# Side-chain edits in a nanobody against a DUF3015 protein

A lone lysine stood out in the largely helical site on the target, a DUF3015 domain-containing protein from a Bdellovibrionales bacterium. Beside it, a nonpolar patch ran toward a short loop.

Target sequence: MLGRIAVILCLSFSSSSWGQDFSCGLIMGLGPGLKLIHFQNQKVSGAKDFAFARSSVLLTRQMSSNLADDLDVLVHRAGGQNAYATGVMKEMAGQFQVLAKDEKKAYTLGGWKEIISDQGERLETIAGQYQELLNFVCAAPIKPEQGQCWGYWPRQAQ

Starting nanobody: QVQLQESGGGLVQAGGSLRLSCAASGNIFSKNTMGWYRQAPGKEREFVAGITSSRATQYADSVKGRFTISRDNAKNTVYLQMNSLKPEDTAVYYCAVLEVIDVFDVEMTRYWGQGTQVTVSS

Backbone model:
Amino acid sequence: MLGRIAVILCLSFSSSSWGQDFSCGLIMGLGPGLKLIHFQNQKVSGAKDFAFARSSVLLTRQMSSNLADDLDVLVHRAGGQNAYATGVMKEMAGQFQVLAKDEKKAYTLGGWKEIISDQGERLETIAGQYQELLNFVCAAPIKPEQGQCWGYWPRQAQ
Amino acid sequence: QVQLQESGGGLVQAGGSLRLSCAASGNIFSKNTMGWYRQAPGKEREFVAGITSSRATQYADSVKGRFTISRDNAKNTVYLQMNSLKPEDTAVYYCAVLEVIDVFDVEMTRYWGQGTQVTVSS
């Protein structure tokens, strides 16, 4: 079942001298989704309620699944033309899959907050990987590209 | 403030070699991509080569196999080894650093050096 729903895509029409399927603008489009999941994790790190902490862990897992899928789409679009950028994106997708597939449970508020903290550490690793991706891909264009945006929000809340 | 100082330009015969250097001030060098760009008279500035903090490299197609970019993080210096130079390589060569100011809002800026002239005579 494909319960994921509409992602807002803002496409860049800029070109890169090293490839047509990858551009600085396309990679910048990952930023909004990464911001939302990072902000979600930071917001809930101070949770004082068991049910809220548990629900927040589950939401981060679902958002991670969606972001992993988005990265897989970008890897497919690269078509093997940029091995370094593709490798970084595959590492990011792998990190999100670890988050998405984690089935740890807790029986206390403190236990759920430890899981939230562990999620945060992995999200910081992913942010570093995204910075590396931006640094590599965005060096070639001289002018700031028109941004691409990817709206990454779980669509299961209907 | 970021300061970039290029050196190593000059006049060289076709087929010759030059090595450009760019020293960067501050700690911005170690975390960010360094790049070489060039601007020939009457043309737009173009990308030549880039190197990430992890030493991943990329090159413009026109210089692949002839130019090599490298970095020495201990000296905050990036280099461009230019071999088999051609008259069409004649340009002002600029060093730049690409700084990612905000990863999530995707705010980036580029700081430019003053440039160094490379002239390749036929």

In the starting model, the binder's CDR3 reached that lysine, Lys35, and covered target Met28 and Leu134. CDR1 met target Asn135, CDR2 met target Glu132 and Phe136, and the framework lay against the target loop from Ala139 to Ile142. Numbering is sequential along each chain and follows no antibody scheme.

Nothing was measured: the structures were predicted, and each outcome reflects how the predicting model rated the interface. Every variant was made from the running best and compared with it. Edited residues are always the binder's, and their contact partners are the target's.

## Variant 1

Gln58Asn, Phe104Tyr and Asp105Glu were made together. Gln58 had hydrogen-bonded to the backbone of target Phe136, Phe104 had rested against Leu34, Lys35, His38 and Ala127, and Asp105 had formed a salt bridge with Lys35.

The variant ranked higher and became the running best. Tyr104 kept the ring contacts and added a hydrogen bond to target His38, Glu105 preserved the salt bridge, and Asn58 touched Phe136 without the backbone bond. The new hydroxyl may have helped, although its effect was not isolated.

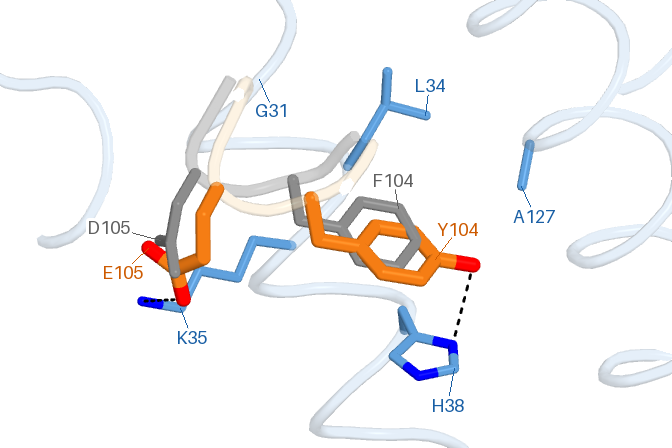
Phe104Tyr and Asp105Glu near target Leu34, Lys35 and His38, with old side chains gray, new ones orange and target residues blue. Dashes in these pictures mark polar contacts in a single prediction; the discussion ignores those that don't recur across predictions.

## Variant 2

This variant combined Ser54Arg, Thr57Ala and Arg110His. Ser54 had hydrogen-bonded to target Glu132, Thr57 had grazed Phe136, and Arg110 had bonded to the backbone of Cys138 and Pro141.

Computed binding went down, and the edits were not kept. Arg54 formed a salt bridge with target Glu91, but His110 only brushed Ala139 and Ile142, and binder Leu98 lost contact with target Cys138. A looser hold around the loop may have outweighed the new charge pair.

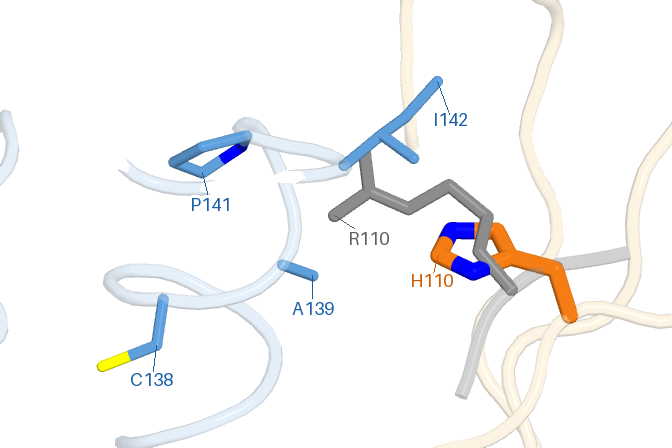
Arg110His beside target Cys138, Ala139, Pro141 and Ile142.

## Variant 3

Thr57Phe enlarged a residue at the edge of target Phe136, while Leu98Gln replaced one lying against Cys138 and Ala139.

The pair was predicted to be deleterious and was dropped. Phe57 remained peripheral, and Gln98 exchanged packing for a hydrogen bond to the Cys138 backbone. This suggested that nonpolar contact was worth more there than a polar bond.

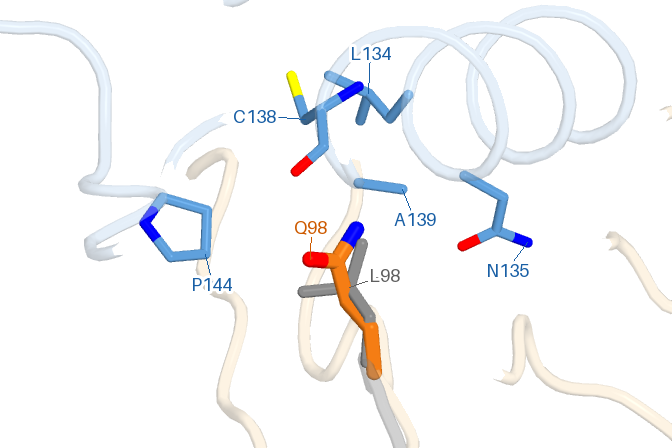
Leu98Gln with target Asn135, Cys138 and Ala139.

## Variant 4

The edits were Asn58Leu, Val100Thr and Tyr104Leu. Asn58 had contacted target Phe136, Val100 had covered Gln131 and Leu134, and Tyr104 had sat among Leu34, Lys35, His38 and Ala127.

The variant ranked far lower, leaving the running best unchanged. Leu104 retained only its packing against target Leu34 and His38, Thr100 gave up Leu134 while bonding to Asn135, and Leu58 made little contact. Reduced packing at several places probably contributed, as did losing the His38 hydrogen bond.

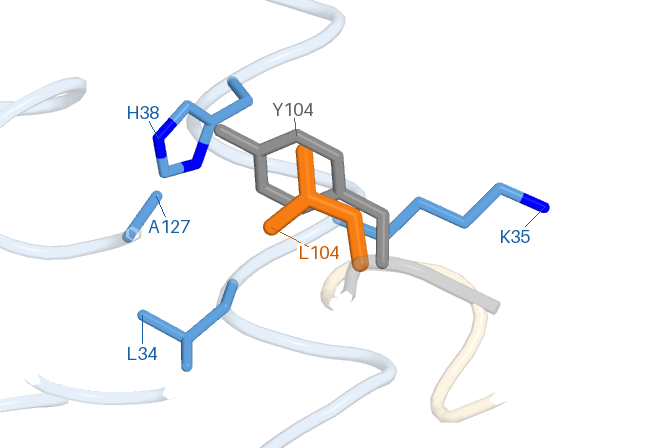
Tyr104Leu among target Leu34, Lys35, His38 and Ala127.

## Variant 5

Leu98Phe was paired with Arg110His. Leu98 had touched target Cys138 and Ala139, and Arg110 had hydrogen-bonded to the backbone of Cys138 and Pro141.

Computed binding went up, and both edits were carried forward. Phe98 spanned target Asn135, Cys138 and Ala139, while His110 bonded to the Ala139 backbone and leaned on Ile142. Histidine had made no such bond in variant 2, so the broad ring may have both covered the helix end and helped seat His110.

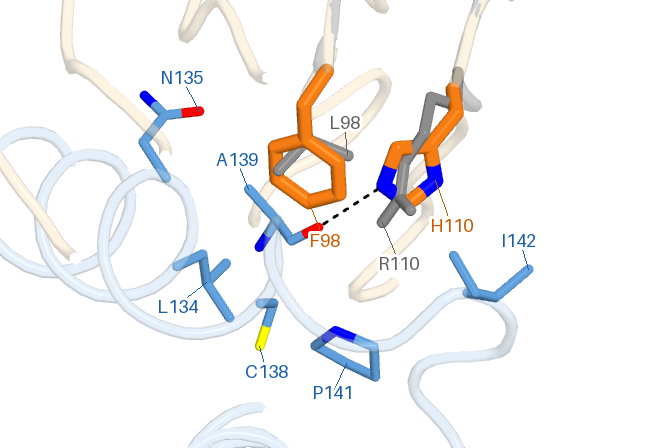
Leu98Phe and Arg110His near target Asn135, Cys138, Ala139 and Ile142.

## Variant 6

Val100Thr, Glu105Gln and Val106Phe all fell in CDR3. Val100 had contacted target Gln131 and Leu134, Glu105 had paired with Lys35, and Val106 had rested on Met28 and Leu134.

Together they were predicted to be strongly deleterious and were discarded. The binder could not be placed reliably, so its new contacts were unknown. The lost charge, added polarity near target Leu134 and crowding by the ring were all possible causes.

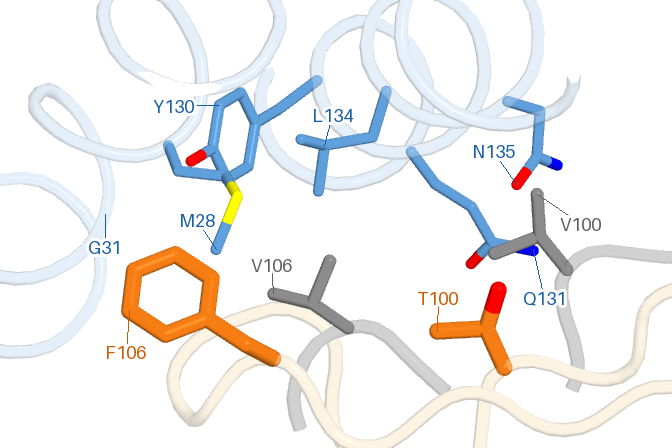
Val106Phe and Val100Thr with target Met28, Gln131 and Leu134.

## Variant 7

CDR2 received Ser53Asp, Ser54Arg and Thr57Ala. Ser53 had lacked a consistent partner, Ser54 had hydrogen-bonded to target Glu132, and Thr57 had skimmed Phe136.

This combination ranked higher and replaced the running best. Arg54 lay against target Glu132, Ala57 stayed marginal, and Asp53 brought a like charge close to Glu132, which hardly explained the gain. A small adjustment of the loops may have mattered, since binder Lys31, Thr33 and Thr52 gained packing against target Gln131, Ala139 and Glu132, respectively.

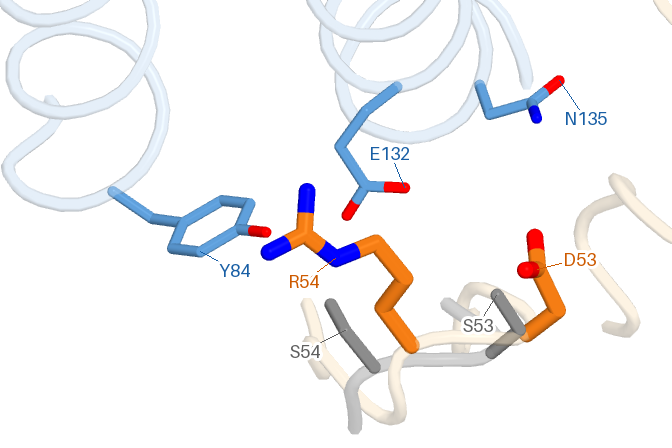
Ser53Asp and Ser54Arg near target Tyr84, Glu132 and Asn135.

## Variant 8

Phe98Ile, Val100Leu and Tyr104Lys were introduced together. Phe98 had covered target Asn135, Cys138 and Ala139, Val100 had touched Gln131 and Leu134, and Tyr104 had bonded to His38 beside Lys35.

Computed binding fell sharply, and the running best stood. The binder shifted, with Ile98 scarcely reaching target Ala139 and Lys104 touching only the like-charged Lys35. Leu100 kept both partners, making the loss of the two rings the likelier cause.

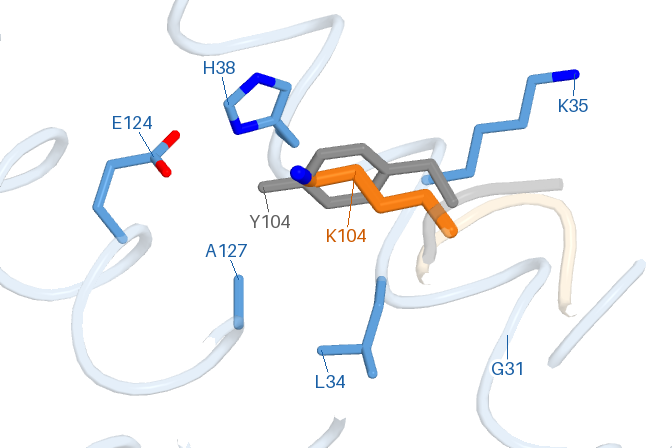
Tyr104Lys with target Leu34, Lys35, His38 and Ala127.

## Variant 9

This variant carried Lys31Arg, Phe98Val and Tyr104Phe. Lys31 had contacted target Gln131, Phe98 had spanned the helix end around Cys138, and Tyr104 had hydrogen-bonded to His38.

It ranked much lower and was set aside. Arg31 and Phe104 preserved their packing, but the His38 bond was gone and Val98 found no stable partner. The pose moved, and binder His110 lost its bond to target Ala139. Valine was probably too short to replace the ring.

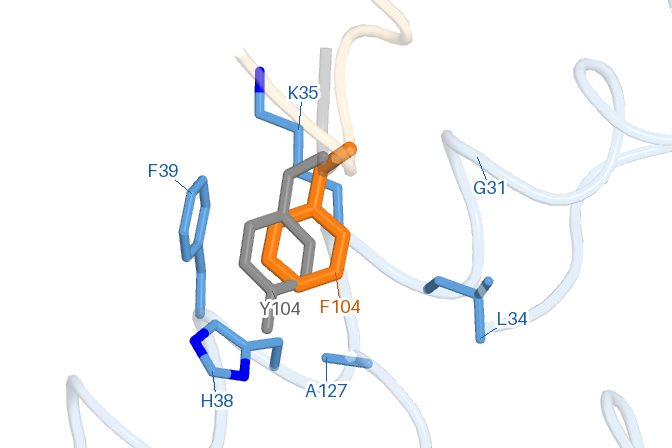
Tyr104Phe beside target Leu34, Lys35, His38 and Ala127.

## Variant 10

Asn32Gly and Thr33Ile in CDR1 accompanied Thr52Ala in CDR2. Asn32 had brushed target Asn135, Thr33 had hydrogen-bonded to that residue's backbone, and Thr52 had bonded to Glu132.

The set was predicted to be highly deleterious and was not retained. No dependable pose emerged. Removing both threonine hydroxyls could have cost two polar anchors, and glycine may have loosened CDR1.

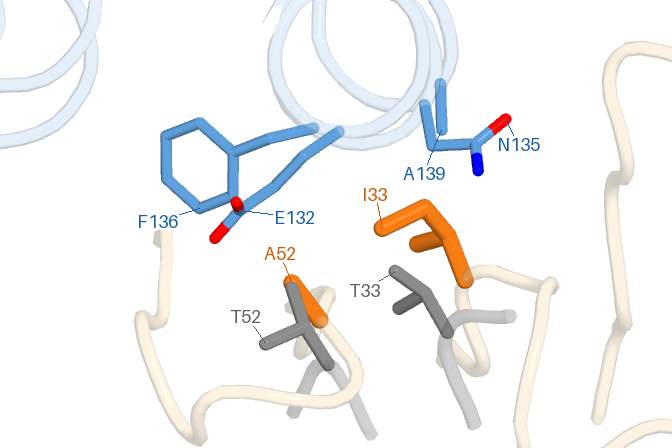
Thr33Ile and Thr52Ala near target Glu132, Asn135, Phe136 and Ala139.

## Variant 11

Thr33Ile, Asn58Glu and Val106Phe altered one residue in each CDR. Thr33 had engaged target Asn135 and Ala139, Asn58 had touched Phe136, and Val106 had covered Met28 and Leu134.

The variant fell far below the running best and was rejected. Its placement was too uncertain to assign contacts. Thr33Ile and Val106Phe had each appeared in an earlier variant with that problem, which cast suspicion on both without isolating either.

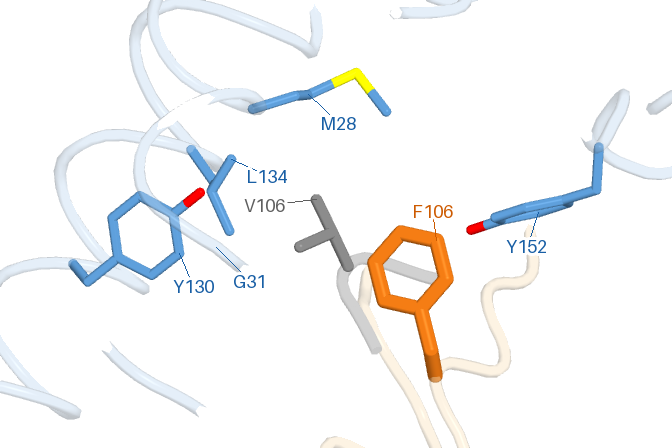
Val106Phe near target Met28, Gly31 and Leu134, with the variant laid onto the earlier design's pose.

## Variant 12

Here the edits were Thr33Gln, Phe98Tyr and Glu105Trp. Thr33 had bonded to the backbone of target Asn135, Phe98 had lain over Asn135, Cys138 and Ala139, and Glu105 had paired with Lys35.

Computed binding dropped steeply, so none was kept. Tyr98 retained the ring's partners, but Gln33 lacked the backbone bond and Trp105 the salt bridge. The binder also moved, and its Met108 left target Leu134 and Cys138. Packing alone apparently could not replace the polar links, though the tyrosine may also have contributed.

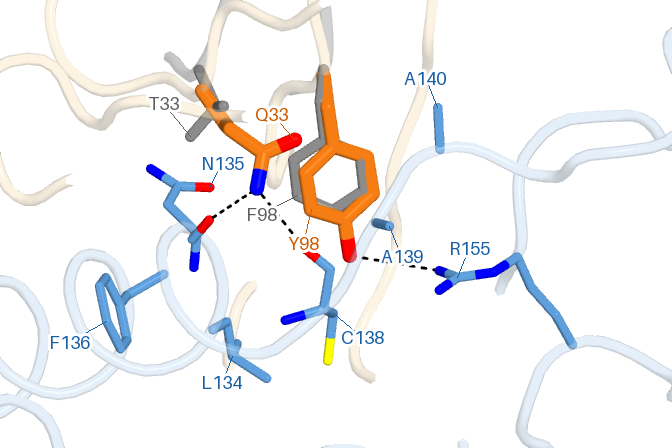
Phe98Tyr and Thr33Gln with target Leu134, Asn135, Cys138 and Ala139.

## Variant 13

Arg54Lys and Ala56Leu were combined with Phe98Tyr. Arg54 had rested on target Glu132, Ala56 on Tyr84 and Phe136, and Phe98 on Asn135, Cys138 and Ala139.

The result ranked far lower and was not carried forward. Lys54 gained a salt bridge with target Glu132, Leu56 kept the same partners, and Tyr98 bonded to the Leu134 backbone. However, binder Thr52 lost its bond to target Glu132 and its contact with Asn135. The new interactions may have come at the expense of better ones.

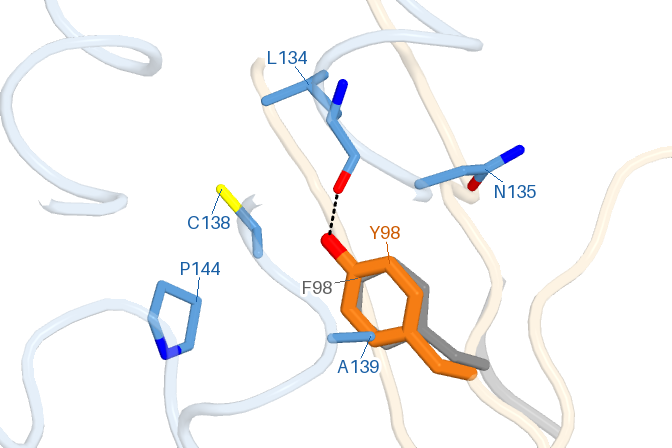
Phe98Tyr beside target Leu134, Asn135, Cys138 and Ala139.

## Variant 14

Asn58Tyr, Val100Ser and Tyr104Trp were applied together. Asn58 had contacted target Phe136, Val100 had met Gln131 and Leu134, and Tyr104 had occupied the site beside His38.

They were predicted to be severely deleterious, and the running best was retained. The model settled on no trustworthy arrangement. The larger rings may have fitted poorly, or serine may have left target Leu134 uncovered.

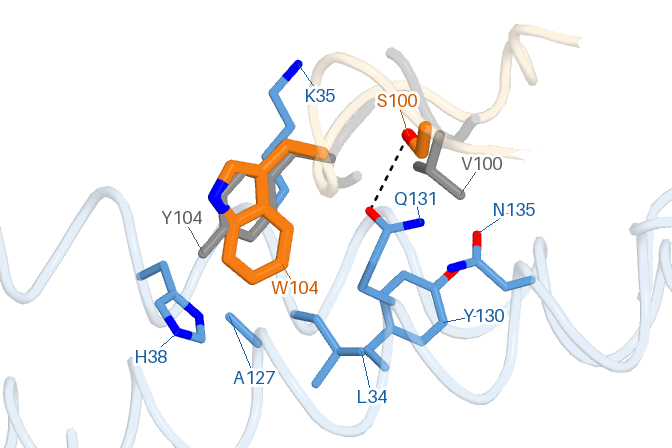
Tyr104Trp and Val100Ser near target Lys35, His38 and Gln131.

## Variant 15

Asn32Leu replaced a residue that had grazed target Asn135, and Val103Ile extended one that had touched Tyr130 and Gln131.

Computed binding went down, and the pair was dropped. Ile103 added contacts with target Ala127 and Leu134, but Leu32 had no lasting partner. Binder Lys31 lost target Gln131, and binder Thr33 lost both its Asn135 bond and its Ala139 contact. The disturbance in CDR1 plausibly outweighed the extra CDR3 packing.

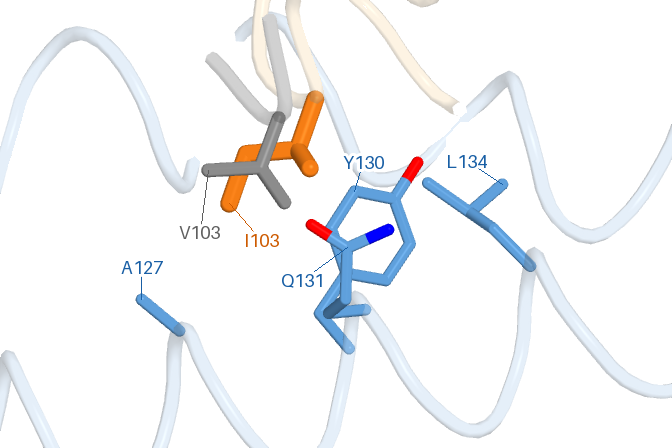
Val103Ile among target Ala127, Tyr130, Gln131 and Leu134.

## Variant 16

This variant joined Arg54His, Phe98His and Glu107Tyr. Arg54 had lain against target Glu132 and Phe98 against Asn135, Cys138 and Ala139, whereas Glu107 had made no regular contact.

It ranked much lower and was discarded. In a shifted pose, His98 engaged only target Ala139, with a backbone hydrogen bond, and Tyr107 remained free. His54 hardly reached Glu132, which binder Thr52 also released. As in variant 3, a polar bond seemed a poor substitute for packing at position 98.

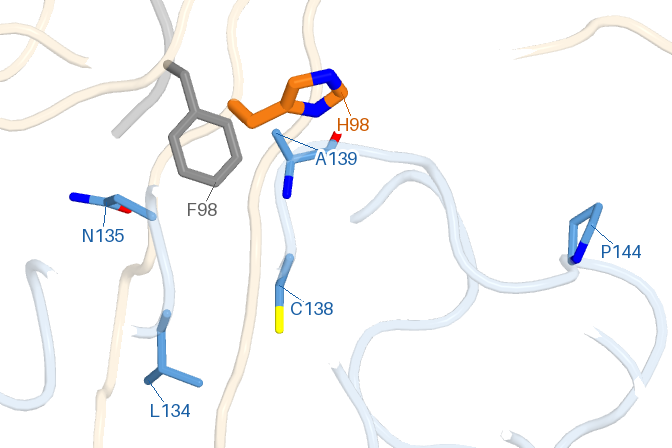
Phe98His with target Asn135, Cys138 and Ala139.

## Variant 17

The edits were Thr33Val, Thr52Arg and Val100Thr. Thr33 had bonded to the backbone of target Asn135, Thr52 had bonded to Glu132 while touching Asn135 and Phe136, and Val100 had covered Gln131 and Leu134.

A large fall in computed binding left the running best in place. The pose was unresolved, so any explanation was tentative. Valine lacks threonine's hydroxyl, arginine may have been too long for its site, and Thr100 added polarity to a nonpolar contact.

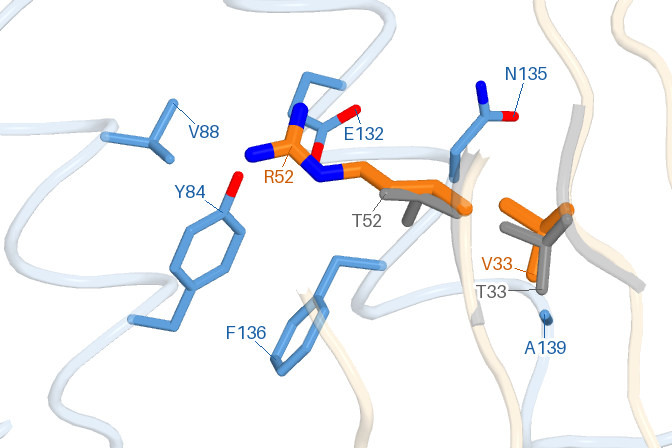
Thr52Arg and Thr33Val near target Glu132, Asn135 and Phe136, with the variant superimposed on the earlier design's pose.

## Variant 18

Asn32Ile, Val106Ile and Thr109Asp were made together. Asn32 had lightly touched target Asn135, Val106 had sat on Met28 and Leu134, and Thr109 had lacked a stable partner.

The variant ranked far lower and was not adopted. Ile106 contacted target Met28, Gly31 and Tyr130 but no longer Leu134, and neither Ile32 nor Asp109 held a contact. Binder Lys31 again lost target Gln131. Extra bulk at position 106 or a disturbed CDR1 may have contributed, but the contacts did not explain the size of the drop.

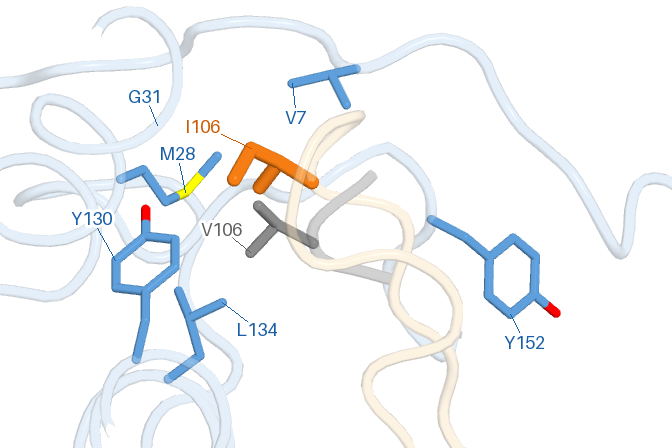
Val106Ile beside target Met28, Gly31, Tyr130 and Leu134.

## The final design

Variant 7 was the overall best and ranked far higher than the start, with a confidently predicted interface. It carried Ser53Asp, Ser54Arg, Thr57Ala, Gln58Asn, Leu98Phe, Phe104Tyr, Asp105Glu and Arg110His.

Final sequence: QVQLQESGGGLVQAGGSLRLSCAASGNIFSKNTMGWYRQAPGKEREFVAGITDRRAANYADSVKGRFTISRDNAKNTVYLQMNSLKPEDTAVYYCAVFEVIDVYEVEMTHYWGQGTQVTVSS

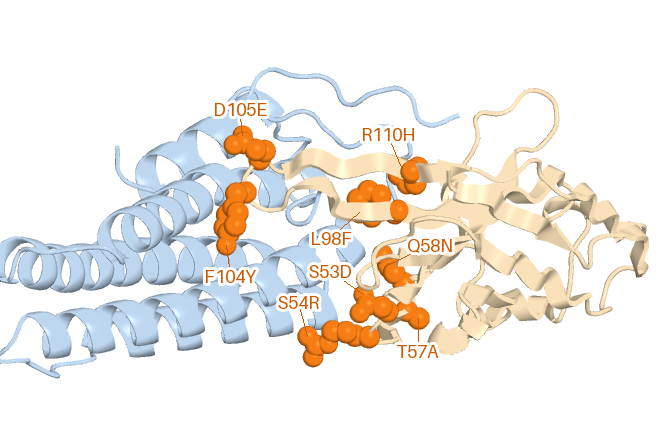
The whole final complex, with the target pale blue, the binder pale orange and side chains that differ from the start as orange spheres.

## What the target wants from a binder

The predictions favored two aromatic residues in CDR3: phenylalanine at binder position 98, over target Asn135, Cys138 and Ala139, and tyrosine at 104, hydrogen-bonded to target His38. They also favored an acidic residue at 105 opposite target Lys35, and nonpolar cover for the target's Met28 and Leu134 patch from binder Val100, Val106 and Met108.

Elsewhere, the preferred designs kept small hydroxyl-bearing side chains, with binder Thr33 bonded to the backbone of target Asn135 and binder Thr52 to target Glu132. Binder Tyr37, Arg45, Phe47 and Trp112 lined the target loop but were never varied. Binder Arg54, Ala57 and His110 appeared to depend on context, since they ranked lower as a set yet all entered the final design.

The predictions disfavored polar or short branched residues at binder position 98, polar ones at 100, added bulk at 106, loss of the charge at 105, and replacement of Asn32, Thr33, Thr52 or Tyr104. New contacts often failed to compensate when established ones were lost. Because every variant combined edits, these preferences remain inferences from groups of changes.